Nanobody variants against archaeal ribosomal protein uL13

The difficulty at this site was mixed chemistry in a small space. The target, the large ribosomal subunit protein uL13 from Archaea, offered a short greasy strip bordered by basic side chains, with acidic ones close by. A binder had to cover the strip, place negative charge near the bases, and keep its own acids away from the target's. Each effect on binding described here is a computational call, taken from how a structure prediction model judged the interface; the structures are modelled too, and nothing was measured.

Target sequence: MMIFDADGAIFGRVSTTVAKALLKGEDVVVVNAEKIIISGDPTQTVDRFKVRRALVNKANPQHAPHFPRRPDMLVRRMFRGMLPFYKQTGRDAYKRLKVYMEVPTEFEAQMAKATKFEKKVPRKFITILDISRELGWYGNKE
Starting nanobody sequence: QVQLQESGGGLVQAGGSLRLSCAASGSITKIDRMGWYRQAPGKQREFVAISNEYTTLYAGSVKGRFTISRDNAKNTVYLQMNSLEPEDTAVYYCNVDADDEEYWGQGTQVTVSA

In silico complex, binder last:
Amino acid sequence: MMIFDADGAIFGRVSTTVAKALLKGEDVVVVNAEKIIISGDPTQTVDRFKVRRALVNKANPQHAPHFPRRPDMLVRRMFRGMLPFYKQTGRDAYKRLKVYMEVPTEFEAQMAKATKFEKKVPRKFITILDISRELGWYGNKE
Amino acid sequence: QVQLQESGGGLVQAGGSLRLSCAASGSITKIDRMGWYRQAPGKQREFVAISNEYTTLYAGSVKGRFTISRDNAKNTVYLQMNSLEPEDTAVYYCNVDADDEEYWGQGTQVTVSA
Repeated sequence: MMIFDADGAIFGRVSTTVAKALLKGEDVVVVNAEKIIISGDPTQTVDRFKVRRALVNKANPQHAPHFPRRPDMLVRRMFRGMLPFYKQTGRDAYKRLKVYMEVPTEFEAQMAKATKFEKKVPRKFITILDISRELGWYGNKE
Repeated sequence: QVQLQESGGGLVQAGGSLRLSCAASGSITKIDRMGWYRQAPGKQREFVAISNEYTTLYAGSVKGRFTISRDNAKNTVYLQMNSLEPEDTAVYYCNVDADDEEYWGQGTQVTVSA
């Protein structure tokens, strides 16, 4: 099992590293997923997620899960796009992935061994948390 | 053309506070990002605090002590620096991304004495 601390990390770096570990057969835990940074123009990024959510929800209104708004579920769904989901190996890899907001109590002792990422702030950016809020998620005062 | 006017630096004792300000003037349609970087002698320039329309980020070393804020009517960004330590001593640079162009201030010295 590998634990990745995604706090302040750029999504592309996190997703590539996580996907490689999953495809090697590792169980993967990602924490602080809401603090992941998406590089690029923030307004265009928000609009892209809104469009994608609207298309998915209309295509399967009765029988498909909605495109998620909650940061951990959103990030997990985005990692799916980095896996060869048309193959059993990609689907099995996805099953080994767990994604969390913040750091769950059960993993606090293991954070000293967590893989960390370089924290470079791009010129244009938005966090997963703020994307989730723009999609309508408010966290129920967790 | 955009011009940046920084102010608020100076000498302060450890535990003290300073408020930096940076006003952007000129022909500006949209400010995409405003923020602060700093450079201590002999060190690389480092990110301090950045704010865009959706997100505010702080460097780990200043989180909880520094607060960035914006007055959009004046195109001005502020950095409230509390609980200052000698390691906060640096030249602080305003950084503004406006109309797809990046601008840097001249820098303002902040010195924190023990």

Numbering runs sequentially along each chain, not by an antibody scheme. In the starting model, CDR2 of the binder covered the target's Val121 and Phe125 with Ile50 and Leu57, while Tyr54 reached Pro42, Thr43 and Glu134. In CDR3, Asp97 and Asp100 paired with the target's Arg123 and Lys124. In CDR1, Asp32 lay near the target's Asp41, a like charge. A variant became the new parent only if it scored above the old one.

The first variant was Lys30Ser/Arg33Met/Thr55Leu. In the starting design, Lys30 (CDR1) had no steady contact, Arg33 (CDR1) lay against the target's Arg123, and Thr55 (CDR2) touched Phe125 and hydrogen-bonded to Asp130. Predicted affinity decreased, and the parent stayed. The new interface was not modelled reliably, so no new contacts can be read. Leucine cannot hydrogen-bond through its side chain, so losing the link to Asp130 may have contributed.

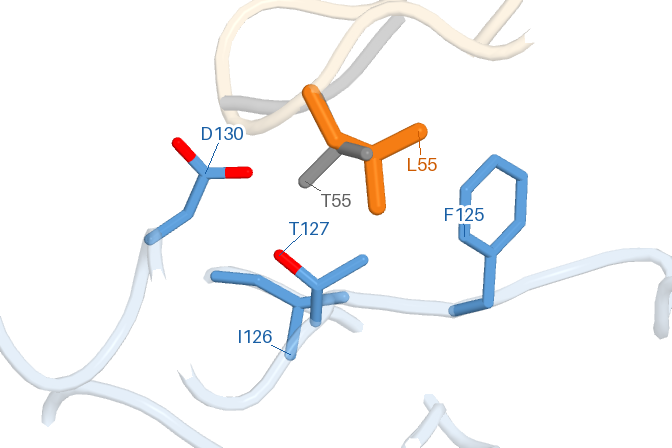
Close-up of Thr55Leu laid onto the parent's pose, with the old side chain gray, the new one orange, and the target's Phe125, Ile126, Thr127 and Asp130 blue. In every panel, a dashed line is a polar contact in that particular model; a bond that most other predictions lack is treated as absent in the text.

Next came Thr55Val/Asp100Ile. Thr55 was as before; Asp100 (CDR3) formed a salt bridge with the target's Lys124, and its backbone hydrogen-bonded to Arg123. The calculation strongly disfavored this pair, again without a dependable pose. Both swaps replaced a polar side chain with a greasy one, and the lost charge opposite Lys124 was probably part of the cost.

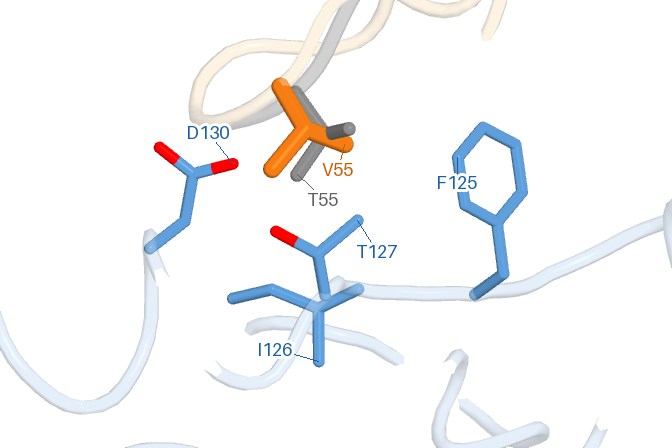
Close-up of Thr55Val laid onto the parent's pose, with the target's Phe125, Ile126, Thr127 and Asp130.

Asp97Arg/Asp100Thr changed both CDR3 acids. Asp97 had been salt-bridged to the target's Arg123, and Asp100 to Lys124. This variant scored below the parent, which was kept. Its contacts could not be resolved, but an arginine facing Arg123 would be expected to repel where an aspartate had attracted.

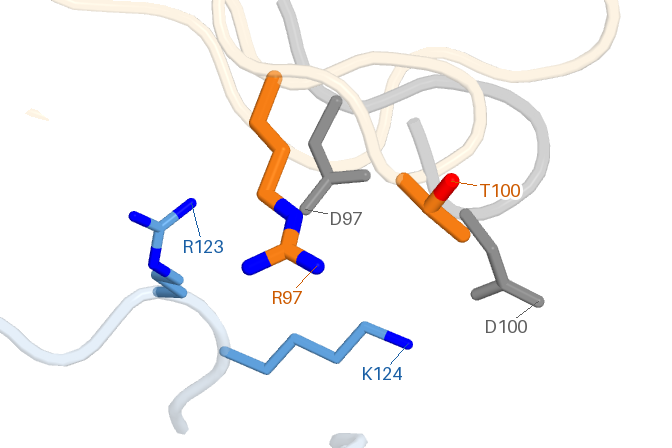
Close-up of Asp97Arg/Asp100Thr, with the target's Arg123 and Lys124.

Lys30Asn/Arg33Trp returned to CDR1, where Lys30 made no steady contact and Arg33 lay against the target's Arg123. The variant was predicted to diminish binding by a wide margin. With no trustworthy placement, the contacts do not say why; a bulky tryptophan may simply have fitted poorly there.

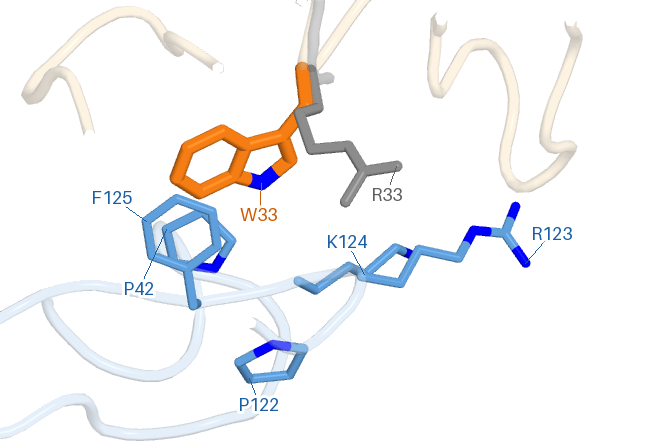
Close-up of Arg33Trp laid onto the parent's pose, with the target's Pro42, Pro122, Arg123, Lys124 and Phe125.

Asn52Leu/Tyr54Trp altered two CDR2 residues. The side chain of Asn52 hydrogen-bonded to the backbone of the target's Phe125, and Tyr54 covered Pro42, Thr43, Val46, Ile126 and Glu134. Predicted affinity fell sharply. The model gave no clear interface, though leucine could not have kept the hydrogen bond that asparagine made.

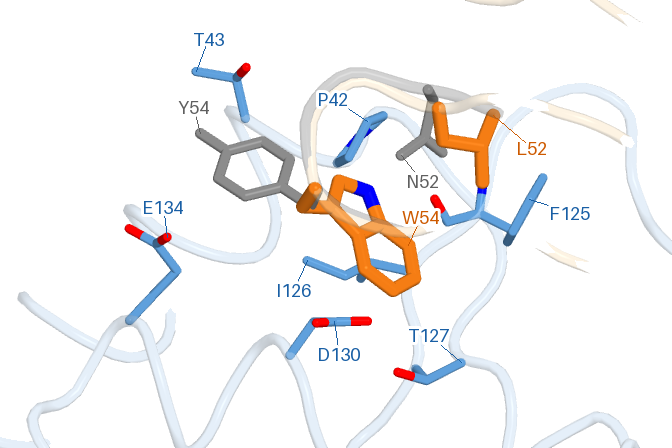
Close-up of Asn52Leu/Tyr54Trp laid onto the parent's pose, with the target's Pro42, Thr43, Phe125, Ile126, Thr127, Asp130 and Glu134.

In Tyr54Arg/Leu57Tyr, the first swap removed the aromatic ring over the Pro42 to Glu134 patch, and the second replaced a leucine that sat on the target's Val121 and Phe125. The result was disfavored by the calculation, and the parent did not change. The binding mode was left uncertain. Arginine could in principle have paired with Glu134, but any such gain evidently did not make up for what the two swaps cost together.

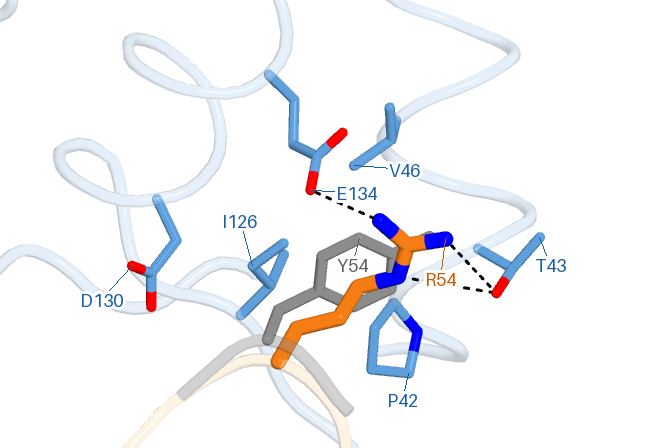
Close-up of Tyr54Arg, with the target's Pro42, Thr43, Val46, Ile126, Asp130 and Glu134.

Arg33Met/Tyr54Ser combined CDR1 and CDR2, taking away the arginine beside the target's Arg123 and the same broad tyrosine. Binding was predicted to be far weaker. No firm contacts emerged; serine is much smaller than tyrosine and would probably have left much of that patch uncovered.

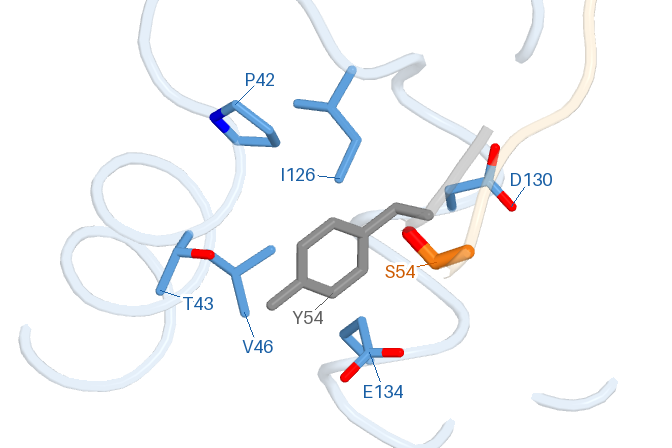
Close-up of Tyr54Ser laid onto the parent's pose, with the target's Pro42, Thr43, Val46, Ile126, Asp130 and Glu134.

Arg33Phe/Asp100Met replaced the arginine near the target's Arg123 and the aspartate bridged to Lys124. This one also scored below the parent. Its pose was unreliable, but methionine carries no charge to answer Lys124, which may explain part of the drop.

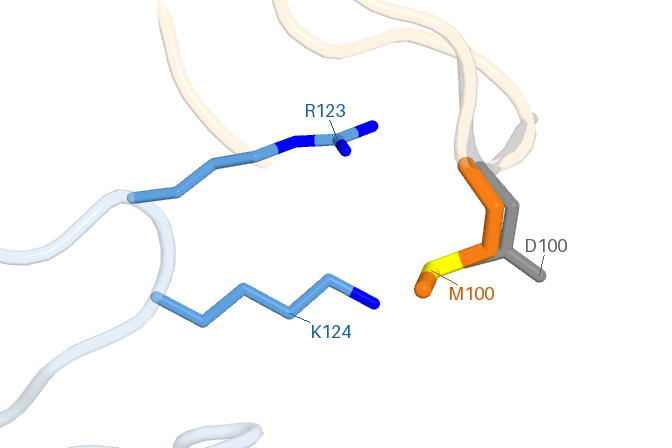
Close-up of Asp100Met laid onto the parent's pose, with the target's Arg123 and Lys124.

Glu53Val/Thr55Asp/Asp100Gly made three swaps. Glu53 (CDR2) had only a marginal contact with the target's Thr43, while Thr55 and Asp100 held their bonds to Asp130 and Lys124. Predicted affinity decreased greatly. Nothing reliable could be seen at the new interface; an aspartate at 55 would probably have met the target's Asp130 as a like charge.

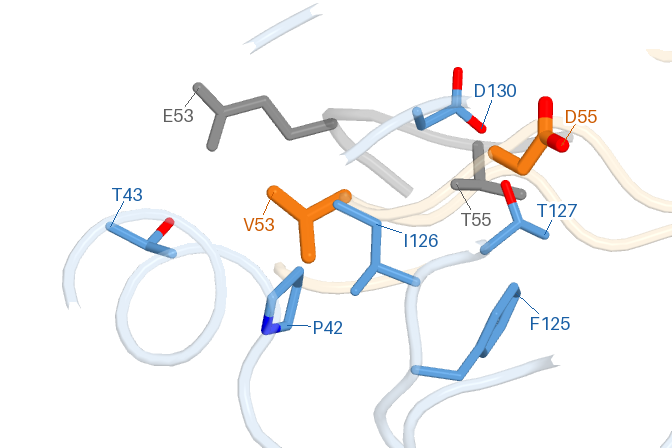
Close-up of Glu53Val/Thr55Asp laid onto the parent's pose, with the target's Pro42, Thr43, Phe125, Ile126, Thr127 and Asp130.

Arg33Asn/Leu57Phe changed the arginine at the target's Arg123 and the leucine on Val121 and Phe125. It scored far below the parent. The interface was again unresolved, so the contacts offer no explanation, though the larger phenylalanine may have been hard to fit in leucine's place.

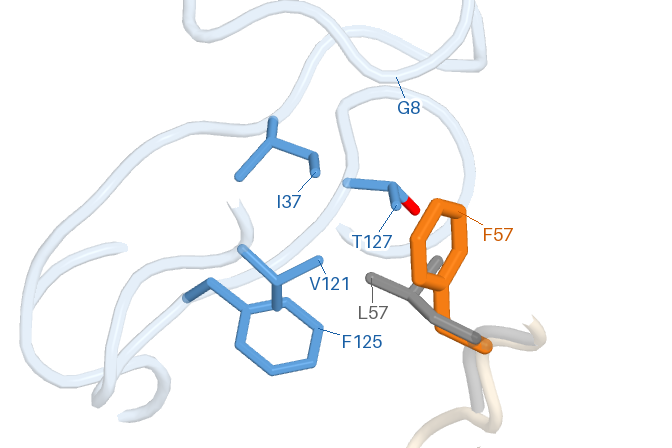
Close-up of Leu57Phe laid onto the parent's pose, with the target's Gly8, Ile37, Val121, Phe125 and Thr127.

Asn52Leu/Thr55Leu replaced two polar CDR2 residues, one bonded to the backbone of the target's Phe125 and the other to Asp130. The calculation disfavored it heavily. No pose could be trusted, but two leucines would have given up both side-chain hydrogen bonds at once.

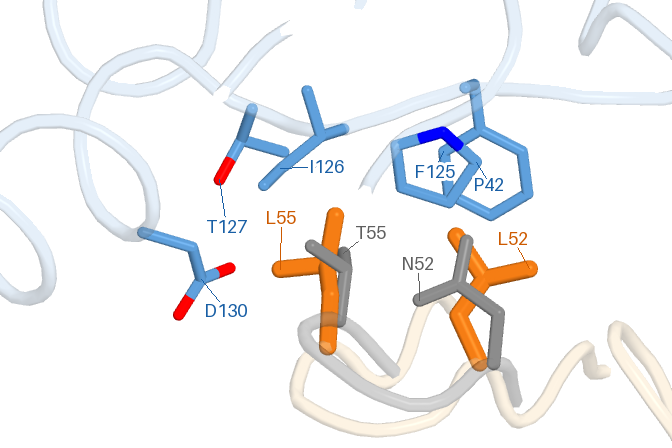
Close-up of Asn52Leu/Thr55Leu laid onto the parent's pose, with the target's Pro42, Phe125, Ile126, Thr127 and Asp130.

Ile50Val/Asp99Asn trimmed a CDR2 side chain that touched the target's Val121 and Phe125, and neutralized a CDR3 acid with no steady contact. The pair was predicted to boost binding, and became the parent. Val50 kept Phe125 but lost Val121, and Asn99 still touched nothing steadily. Elsewhere, the binder's Asp32 gained a salt bridge with the target's Lys124, a plausible source of the gain, although Lys30 also came near that lysine. The two swaps cannot be separated.

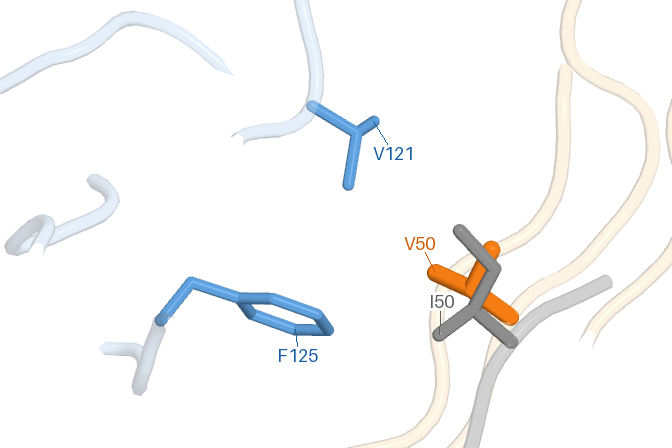
Close-up of Ile50Val, with the target's Val121 and Phe125.

Val50Ile/Asn52Thr/Asp97Met restored the isoleucine, changed the residue bonded to the backbone of Phe125, and removed the acid bridged to Arg123. Predicted affinity decreased, so the parent held. Ile50 regained Val121, Thr52 touched Phe125, and Met97 lay against Arg123, but Leu57 lost Val121 and Tyr54 exchanged Thr43 for Asp130. The lost salt bridge, with no new one to offset it, is the likeliest cost.

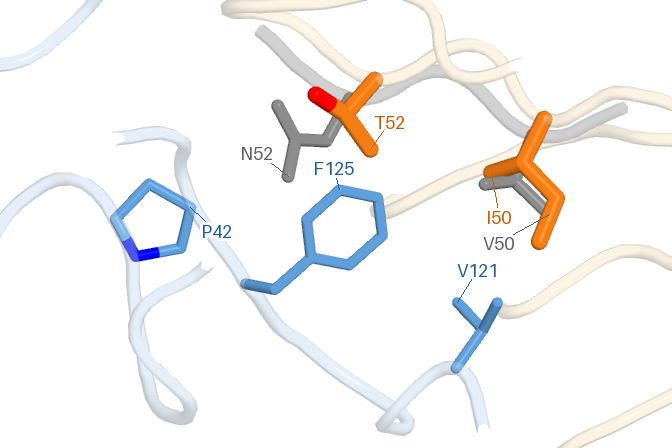
Close-up of Val50Ile/Asn52Thr, with the target's Pro42, Val121 and Phe125.

Glu53Lys/Glu102Asp reversed a charge in CDR2, where Glu53 grazed the target's Thr43, and shortened an acid in CDR3 that lay against Arg123. The variant scored above the parent and replaced it. Lys53 and Asp102 touched the same target residues as their predecessors. The visible differences were elsewhere: Asp97 now also bridged Lys124, Asn52 also touched Phe125, and Lys30 no longer crowded Lys124. Better charge pairing may account for the gain, but neither swap can claim it.

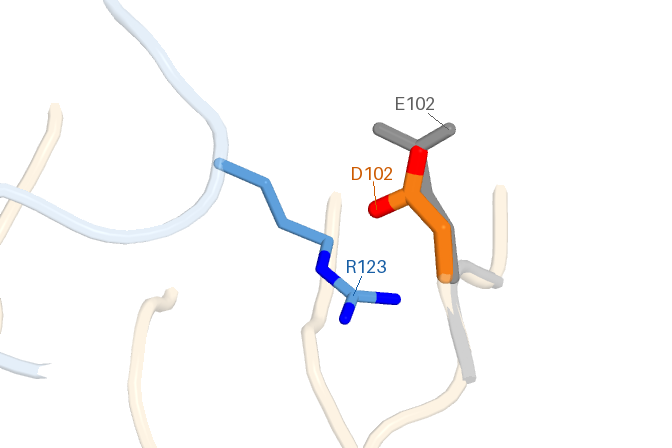
Close-up of Glu102Asp, with the target's Arg123.

Asn52Thr/Asp97Met was then made on this parent, in which Asn52 held Phe125 and Asp97 bridged both Arg123 and Lys124. Binding was predicted to be much weaker, and the parent remained. The pose was not dependable. Methionine cannot form either salt bridge, which is a reasonable explanation for some of the loss.

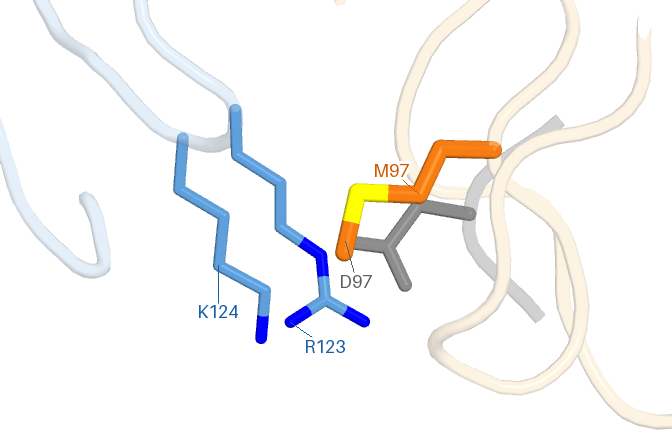
Close-up of Asp97Met, with the target's Arg123 and Lys124.

Asn52Thr/Asp97Met/Asp102Glu repeated those two swaps and lengthened the acid at 102, which had touched Arg123 without bridging it. Predicted affinity increased greatly, giving a new parent. The binder shifted on the target. Glu102 now bridged Arg123, Met97 lay against the same arginine, Thr52 touched Phe125 and hydrogen-bonded to Asp130, and Lys53 bridged Glu134. Asp32 moved away from both Asp41 and Lys124. Only residue 102 separates this variant from the previous one, so with Thr52 and Met97 present, glutamate was strongly favored over aspartate, perhaps because its longer side chain reached Arg123 better.

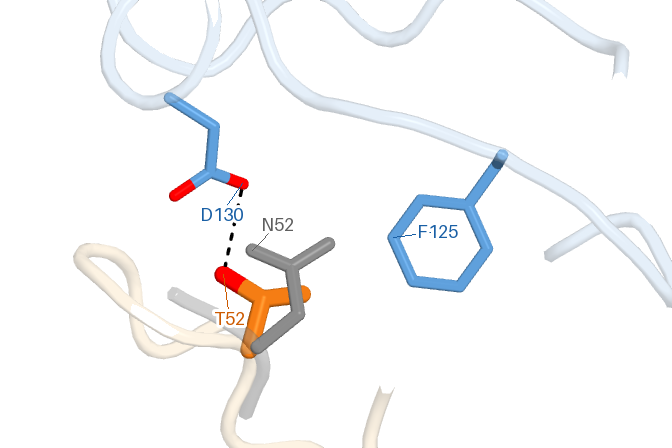
Close-up of Asn52Thr with the old binder laid onto the new pose, showing the target's Phe125 and Asp130.

Thr55Leu/Thr56Ala/Met97Asp was built on the shifted pose. There Thr55 touched and hydrogen-bonded to the target's Thr127, the backbone of Thr56 bonded to Lys35, and Met97 lay on Arg123. The variant scored far below the parent. Leu55 touched Lys35, Thr127 and Leu129 but lost the hydrogen bond, Ala56 and Asp97 had no steady contact, and the binder's Lys63 came near Lys35, a like charge. The lost polar contacts probably mattered, though the three swaps cannot be ranked.

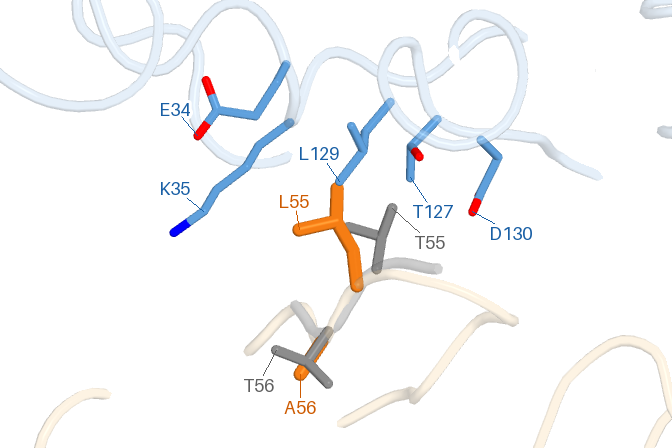
Close-up of Thr55Leu/Thr56Ala, with the target's Glu34, Lys35, Thr127, Leu129 and Asp130.

The best design overall was the Asn52Thr/Asp97Met/Asp102Glu variant, which the calculation placed far above the start. It differed from the starting sequence by Ile50Val, Asn52Thr, Glu53Lys, Asp97Met and Asp99Asn, with Glu102 restored.

Final nanobody sequence: QVQLQESGGGLVQAGGSLRLSCAASGSITKIDRMGWYRQAPGKQREFVAVSTKYTTLYAGSVKGRFTISRDNAKNTVYLQMNSLEPEDTAVYYCNVMANDEEYWGQGTQVTVSA

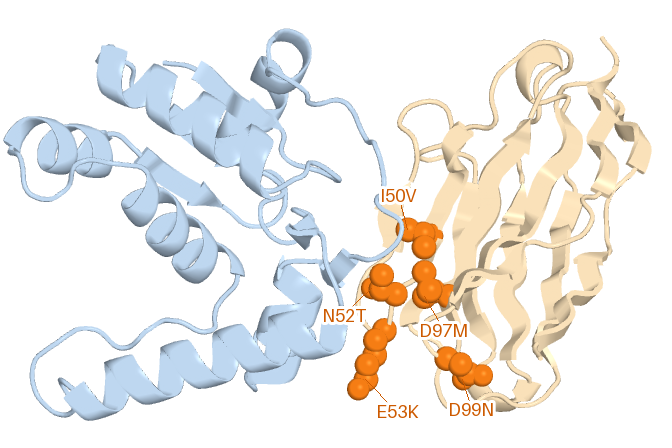
The whole final complex, with the target pale blue, the binder pale orange, and the side chains that differ from the start shown as orange spheres.

What the predictions favor here is a CDR2 that is mostly small and polar, with a few greasy contacts. Position 55 wants threonine: leucine, valine and aspartate all came with losses. Position 52 suits threonine in the final setting, while leucine went with large losses. Position 50 can be valine, resting on Phe125, and lysine at 53 can pair with Glu134. Tyrosine at 54 and leucine at 57 are best kept, since every replacement tried came in a weaker variant, always alongside another swap.

In CDR3, glutamate at 102 facing Arg123 has the clearest support. Position 97 depends on its surroundings: methionine worked only with Thr52, Lys53 and Glu102 all present. Arg33 in CDR1 is also worth keeping, as it bonds to the backbone of Arg123 in the final model. Asp100 is less certain. Its replacements failed in the starting pose, where it paired with Lys124, but in the final one it sits near the target's Asp41. The things to avoid are greasy or acidic side chains at 55, aromatic ones at 57, and positive charge placed against Arg123 at 97.